A nanobody against a DUF960 domain-containing protein

The starting design is a nanobody of 117 residues, modelled against a DUF960 domain-containing protein from Lactobacillaceae. It sits across several of the target's strands and the short helix and acidic tail that end the chain. All structures and effects on binding described here come from computation, and none has been measured.

Target sequence: MFQATDKRFATIAVASQLPDALIDALWLIIDHDLQGVFPLKNLLQFSIAANDQNNVQISFDSETTGDQIAIDTQAAYHTSYPETVLAYDDGHSQTILLPSDVDQD

Starting nanobody: EVQLVESGGGLVQPGGSLRLSCVGSGRGVGLGIRGWYRQAPGQEPEFLARINILGKTKYADSVKGRFTISRDLAKSTVYLQMDYLKPEDTAVYYCNARLILNGANAWGQGTQVTVSS

Backbone model:
């Protein structure tokens, strides 16, 4: 799952709540830090939090292996950023989305 | 084009089991399939079961313990396992999805379940 492709998308909710740099960082993490290291399922879960320098840290928890990866970015953290971001590969395209794109809370 | 197709309905005796499938076609639609409803003739639609985006489930009291919702995201499919079926379970069963790319609701065509001796 999540082999590099030109069929990568983000929902309107993601595009409106995250800067392009963080959307790009999620794809780079998938391609360079996760691919070939973890057995990737169809749905990936990422956490967005502040690190000690108040920059964005993106975390991935592998439910398959129980391992965690955390990647620091240079992007300043804002409390408006969603805490949870998902990536879904349906076998044809890959989409970054928020839980609210399905679960209307 | 987005489509939801229910299958697995049929005629079964009381106490029997059926497994319904809802298959979604279209970009990302499988993750948006969220639940099952049923409607008998002359009655209001009834919520049965849902599965949220992270896989957590909720059931109506009328089916709790007998029905189980599950999913296979690789196949864009959501299932309803129905055990200990009763004549009162006779209805057309529908799946529902929220389309992740535009937020619209989608419904399948329905599959008939008939529980009778």
């Amino acid at each position: 799952m999540f082999q590099a492709t030109d069929k990568r998308f983000a929902t309107i909710a993601v595009a409106s709540q995250l800067p392009d740099a963080l959307i790009d960082a999620l794809w780079l993490i998938i391609d360079h830090d996760l691919q070939g290291v973890f057995p990737l399922k169809n749905l990936l879960q990422f956490s967005i939090a502040a690190n000690d320098q108040n920059n964005v840290q993106i975390s991935f928890d592998s439910e398959t292996t129980g391992d965690q990866i955390a990647i620091d970015t240079q992007a300043a953290y804002h409390t408006s950023y969603p805490e949870t971001v998902l990536a879904y590969d349906d076998g044809h395209s890959q989409t970054i989305l928020l839980p609210s794109d399905v679960d209307q809370d | 084009e987005v489509q939801l197709v229910e299958s697995g309905g049929g005629l079964v005796q009381p106490g029997g089991s059926l497994r319904l499938s809802c298959v979604g076609s279209g970009r990302g639609v499988g993750l948006g399939i969220r639940g099952w409803y049923r409607q008998a003739p002359g009655q209001e639609p009834e919520f049965l079961a849902r599965i949220n985006i992270l896989g957590k489930t909720k059931y109506a009291d009328s089916v709790k313990g007998r029905f189980t919702i599950s999913r296979d995201l690789a196949k864009s499919t959501v299932y309803l396992q129905m055990d200990y079926l009763k004549p009162e379970d006779t209805a057309v069963y529908y799946c529902n999805a929220r389309l992740i790319l535009n937020g619209a609701n989608a419904w399948g065509q329905g599959t008939q379940v008939t529980v009778s001796s």

Residues are numbered sequentially along each chain, without an antibody numbering scheme. In CDR1, R27 lies against the target's F9 and S93, the backbone of G28 hydrogen-bonds to target D90, and L31 rests on target L43, Y88 and L97. Framework residue L73 shares this patch and forms a backbone hydrogen bond to the target's Y88. From CDR2, I53 and L54 meet target L86, with I53 extending to the helix. From CDR3, R98 reaches the end of that helix and I100 touches target L97. Each design makes one swap in the parent sequence, meaning the best nanobody so far, and is compared with it.

The first swap is N105E, at a CDR3 position that makes no steady contact with the target. Predicted affinity is essentially unchanged, and the parent sequence stays. The glutamate finds no lasting partner either, which probably explains why the added charge matters so little. A contact appears elsewhere, between nanobody R34 and target V102, without evident benefit.

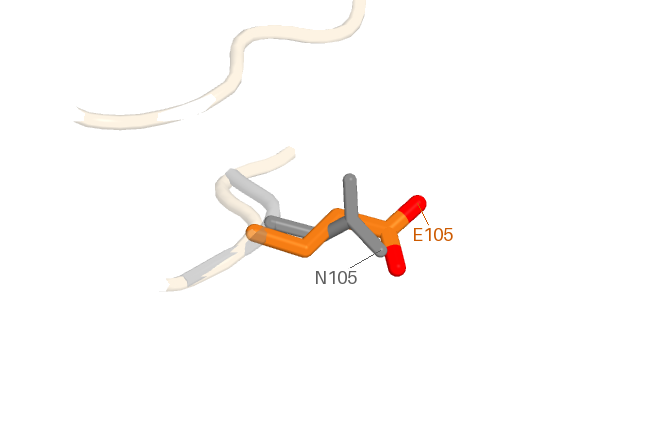
N105E, with no target residue near enough to draw; in the close-ups the old side chain is gray, the new one orange and target residues blue. In every panel, a dashed line is a polar contact in that particular model; a bond that most other predictions lack is treated as absent in the text.

I53T alters the CDR2 isoleucine that lies against the target's L86, P99, V102 and D103 and hydrogen-bonds to D103 through its backbone. Predicted affinity rises, and this design becomes the parent sequence. Threonine gives up L86, keeps the other contacts and adds a side-chain hydrogen bond to D103. It is branched like isoleucine, but its hydroxyl is likely a better neighbour for a carboxylate. Elsewhere, R34 meets target V102 and I100 meets target T95, while L73 leaves target N42.

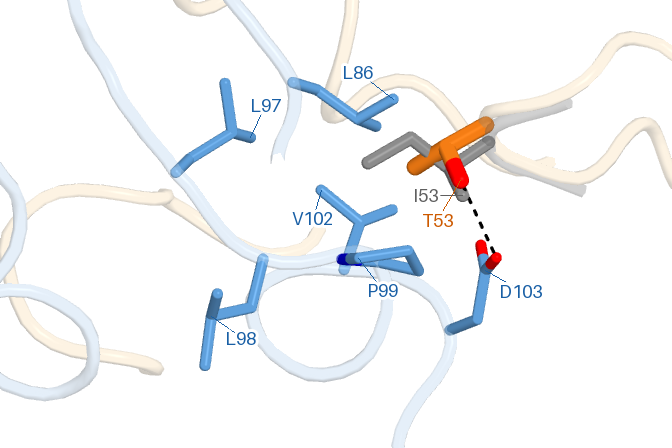
I53T beside target L86, L97, L98, P99, V102 and D103.

T53L puts leucine in place of the threonine that touches target P99 and V102 and hydrogen-bonds to D103. By the model, the nanobody is far less likely to bind, so threonine stays. The pose shifts: leucine lies against target L43, Y88 and V102, the bonds to D103 are gone, and G28 loses its bond to target D90. A new salt bridge from R50 to target D105 does not compensate. Since isoleucine was accommodated, leucine's shape may be as much of a problem as its lack of a hydroxyl.

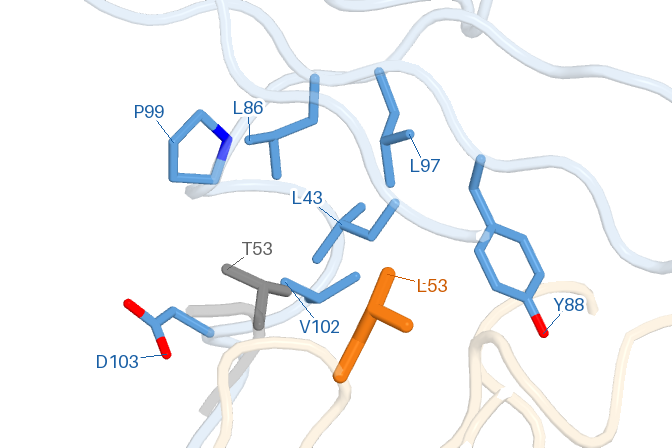
T53L among target L43, L86, Y88, L97, P99, V102 and D103.

T53S removes the methyl group from the same threonine, which sits against the target's helix. Predicted affinity holds about level, and the parent sequence is retained. Serine no longer fits closely against target P99 and V102, yet it preserves the backbone and side-chain hydrogen bonds to D103. This suggests that the hydroxyl matters more here than the extra nonpolar contact.

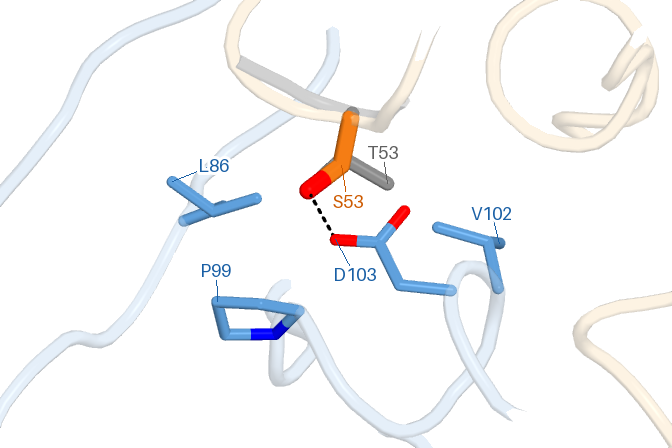
T53S with target L86, P99, V102 and D103.

In CDR3, R98T replaces an arginine that lies along the target's V102 and Q104 and hydrogen-bonds to Q104. Predicted affinity falls, and the swap is dropped. Threonine still touches V102 but no longer reaches Q104, and nanobody R34 also loses its contact with V102. A short, neutral side chain is probably a poor substitute for a long, positive one beside this acidic stretch of the target.

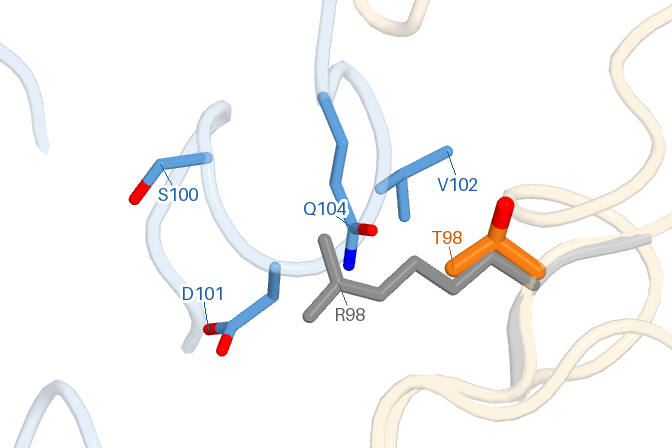
R98T near target S100, D101, V102 and Q104.

L31I rearranges the CDR1 side chain that rests on the target's L43, Y88 and L97. The resulting design is more likely to bind, by the model, and takes over as the parent sequence. Isoleucine touches the same residues, so its own partners do not explain the gain. Branching nearer the backbone may settle the loop differently: R34 now hydrogen-bonds to the backbone of target V102 and I100 reaches target T11, although R98 loses its hydrogen bond to target Q104.

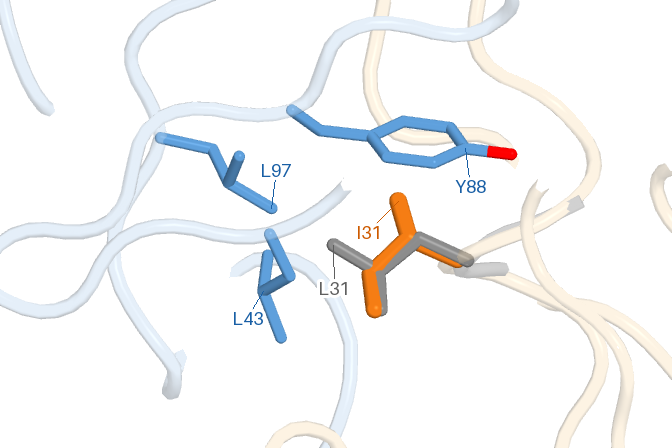
L31I against target L43, Y88 and L97.

R34S shortens the CDR1 arginine that touches target V102 and hydrogen-bonds to the backbone of V102 and Q104. Predicted affinity falls steeply, and arginine is kept. The model cannot place this variant on the target with any certainty, so there are no new contacts to read. Arginine is well suited to donating hydrogen bonds to exposed carbonyls at the end of a helix, and serine presumably lacks the reach.

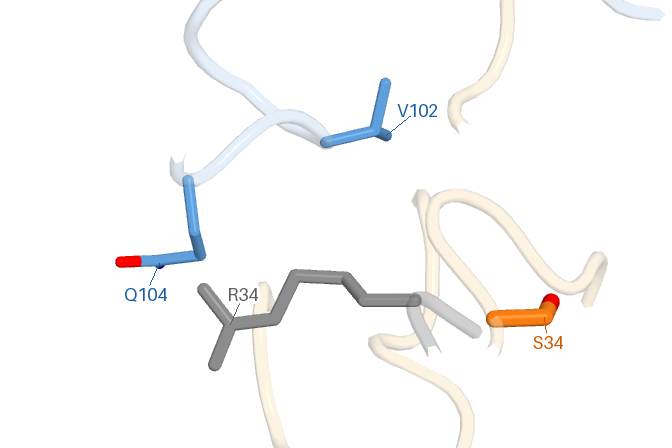
R34S with target V102 and Q104.

At the other end of CDR1, R27T exchanges an arginine that leans on the target's F9. There is no appreciable change in predicted affinity, and the parent sequence stands. Threonine touches F9 too. Neither the length nor the charge of arginine appears essential at this position.

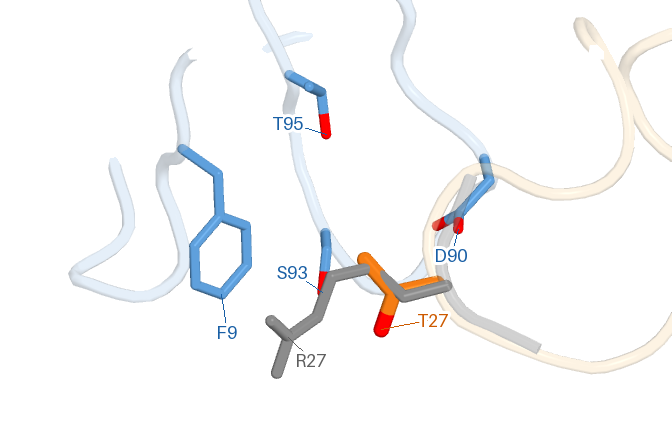
R27T near target F9, D90, S93 and T95.

The swap I100L concerns the CDR3 isoleucine in contact with target T11, T95, L97 and D101. The design is about as likely to bind as before, by the model, and is not carried forward. Leucine only grazes those residues and target V102. That the looser fit costs so little suggests that this position does not depend on an exact shape.

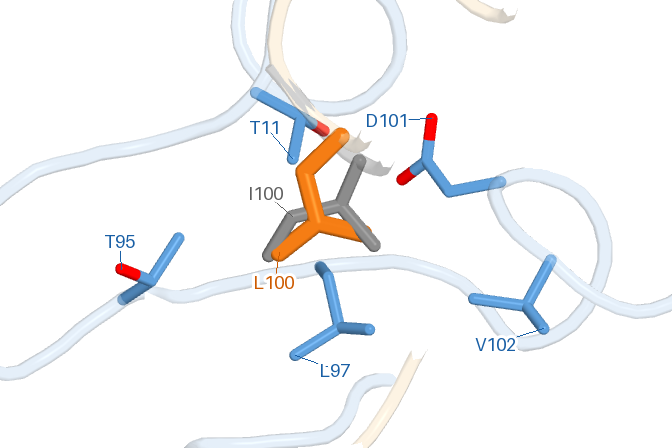
I100L among target T11, T95, L97, D101 and V102.

G30R introduces a long, charged side chain at a CDR1 glycine that just brushes the target's Y88. The model makes binding much less likely, and glycine remains. No dependable arrangement of the complex emerges. There may be too little room for arginine, or the loop may need a backbone conformation that glycine adopts more easily than other residues.

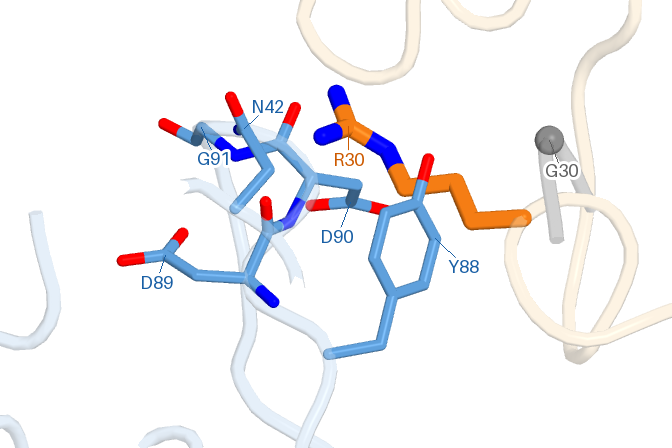
G30R, with the variant laid onto the earlier design's pose, near target N42, Y88, D89, D90 and G91.

R27L offers a purely nonpolar side chain where arginine touches the target's aromatic F9. Predicted affinity falls sharply, and the swap is set aside. The variant has no reliable position on the target. Leucine would ordinarily be a reasonable partner for phenylalanine, and threonine has already shown that the positive charge can go, so the contacts leave this result unexplained.

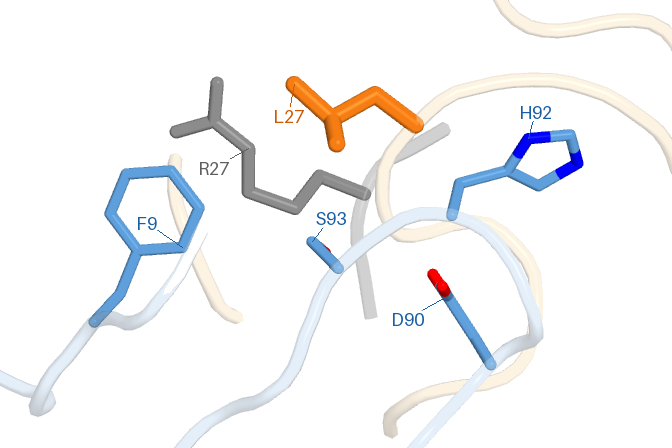
R27L beside target F9, D90, H92 and S93.

Back in CDR2, T53D substitutes aspartate for the threonine that meets target P99 and V102 and hydrogen-bonds to D103. This design is far less likely to bind, by the model, and the parent sequence is unchanged. The model finds no convincing way to dock it. The likely cause is electrostatic: a hydroxyl can donate a hydrogen bond to D103, whereas a second carboxylate would repel it and sit poorly beside proline and valine.

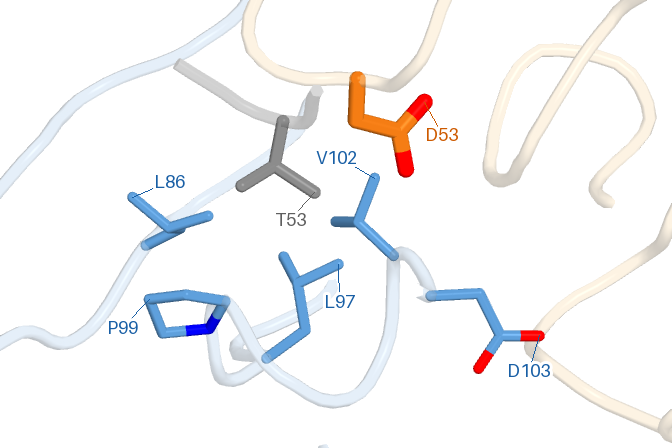
T53D with target L86, L97, P99, V102 and D103.

T53F places an aromatic ring at the same site, where threonine is hydrogen-bonded to the target's D103. A large fall in predicted affinity follows, so threonine is again retained. Phenylalanine touches target L86, P99, V102 and D103 but makes no hydrogen bond to D103. Nanobody I31 trades target L97 for V102, and R34 loses its hold on V102. The ring seems too bulky to fit without disturbing its neighbours.

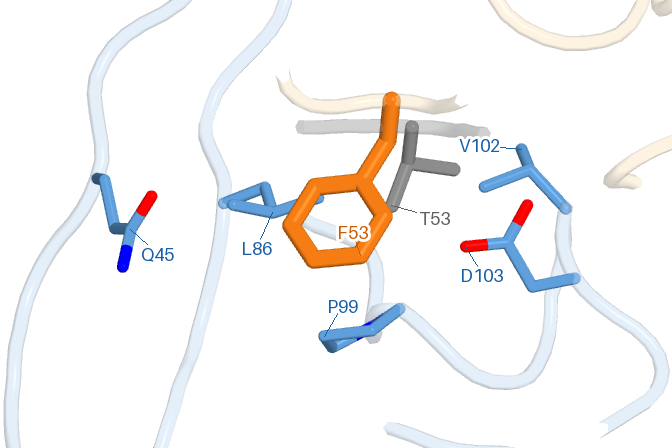
T53F against target Q45, L86, P99, V102 and D103.

One position earlier, N52Y enlarges an asparagine that has only a glancing contact with target D103. Predicted affinity rises, and the design is adopted as the parent sequence. Tyrosine lies firmly against D103, while nanobody R50 gains a hydrogen bond to the backbone of D103 and a salt bridge to target D105. The ring probably fills space that asparagine left open and helps hold the acidic tail within reach of R50.

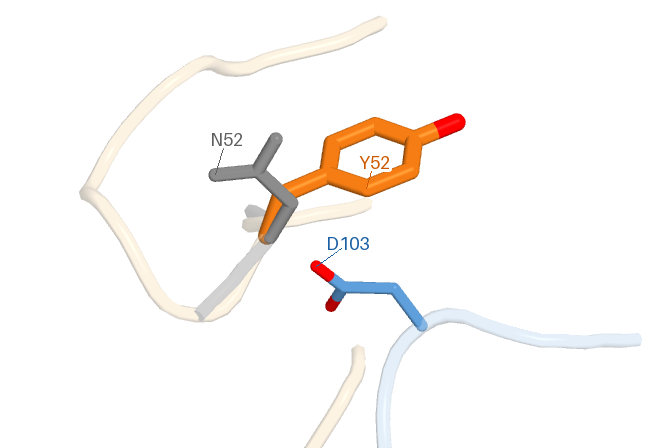
N52Y next to target D103.

R98K changes the basic CDR3 residue that now touches target V102 and hydrogen-bonds to the backbone of Q104. Predicted affinity stays much the same, and arginine remains in the parent sequence. Lysine preserves both interactions and also touches target D101, while R34 forms a salt bridge with target D105. Together with the threonine result, this suggests that the position needs length and positive charge, which either basic residue can supply.

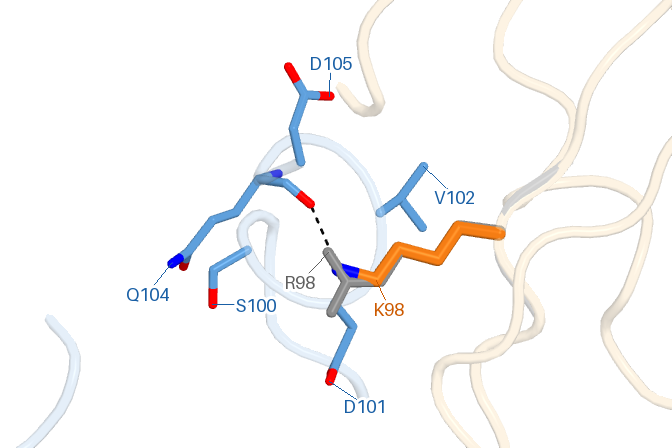
R98K with target S100, D101, V102, Q104 and D105.

R27G removes the side chain that, in the current parent sequence, lies against target F9 and S93. By the model, binding is neither clearly more nor less likely, and the swap is not taken up. Glycine loses F9 and only skims target D90 and S93. The contact with F9 therefore seems dispensable, and its loss is unlikely to account for the leucine result.

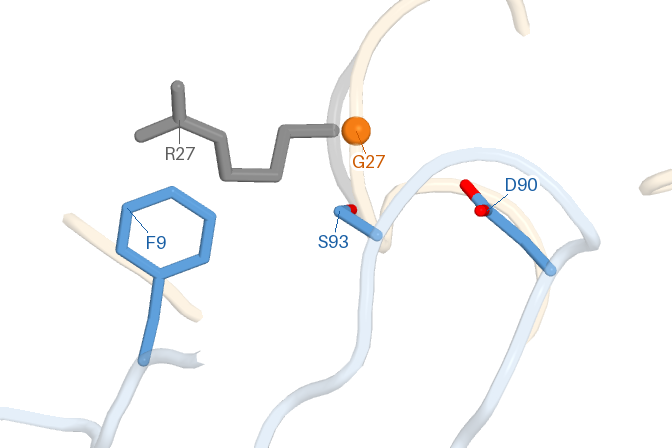
R27G near target F9, D90 and S93.

I100V trims the CDR3 isoleucine resting on target T11, T95 and L97. Predicted affinity scarcely moves, leaving the parent sequence in place. Valine keeps only T11. Elsewhere, nanobody S76 gains a hydrogen bond to target Y88, and R27 comes close to the like charge of target K7. These changes may offset one another, but as with leucine, a snug fit at position 100 appears unnecessary.

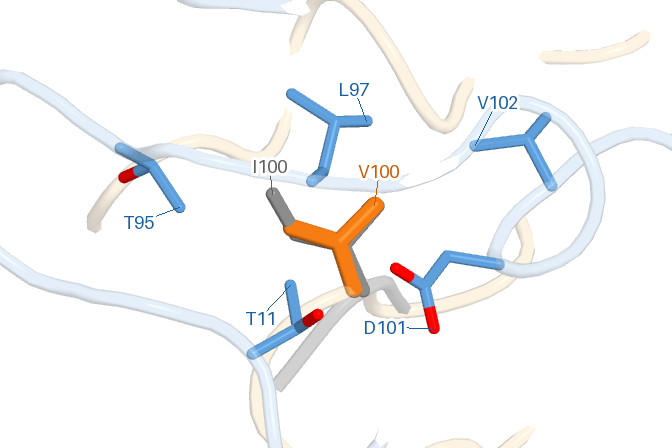
I100V among target T11, T95, L97, D101 and V102.

G30R is now made in the parent sequence that carries Y52, where the glycine still lightly touches target Y88. Predicted affinity falls a long way, and glycine is kept. This time a complex can be modelled, with arginine touching target D90 and H92 and forming a salt bridge to D90. However, G28 loses its backbone hydrogen bond to D90, and I100 loses target T95. The salt bridge probably comes at the price of the loop's close fit.

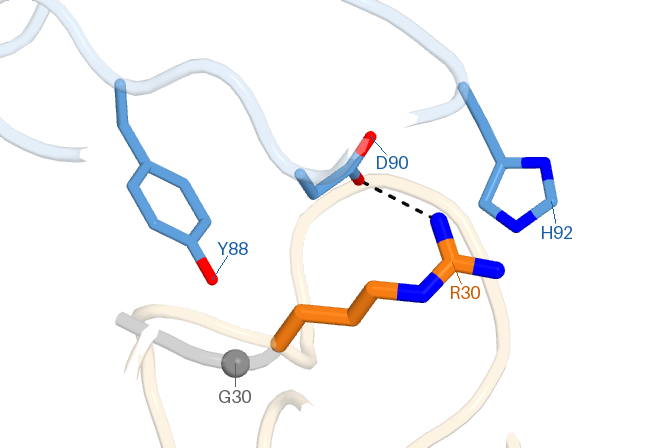
G30R beside target Y88, D90 and H92.

The best design overall carries I53T, L31I and N52Y. Its predicted affinity is far higher than that of the starting nanobody, and its interface is modelled with confidence.

Final nanobody: EVQLVESGGGLVQPGGSLRLSCVGSGRGVGIGIRGWYRQAPGQEPEFLARIYTLGKTKYADSVKGRFTISRDLAKSTVYLQMDYLKPEDTAVYYCNARLILNGANAWGQGTQVTVSS

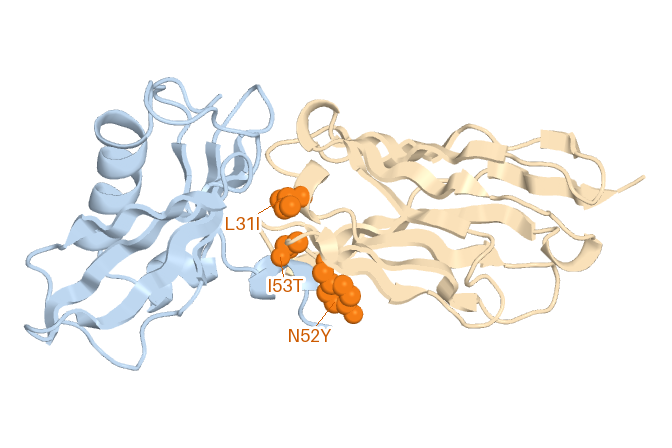
The final complex, with the target pale blue, the nanobody pale orange and the side chains that differ from the start as orange spheres.

The predictions favor a binder that covers the target's hydrophobic strands while holding its terminal helix and acidic tail. On the strands, target L43, Y88 and L97 take a branched nonpolar residue at binder position 31, with isoleucine preferred to leucine. Binder L54 and L73 also lie on the strands, though neither was varied. At the helix, position 53 does best with a small, neutral side chain whose hydroxyl can bond to target D103, either threonine or serine, and position 52 benefits from tyrosine. Long basic side chains suit the end of the target chain: arginine at 34, arginine or lysine at 98, and the unvaried R50 opposite target D105.

The predictions disfavor leucine, phenylalanine or aspartate at binder position 53, short polar replacements at 34 and 98, and arginine in place of G30, even when it gains a salt bridge. There is more freedom at position 100, which accepts leucine or valine, and at 105, which accepts glutamate. Position 27 tolerates threonine or glycine, but leucine is best avoided there.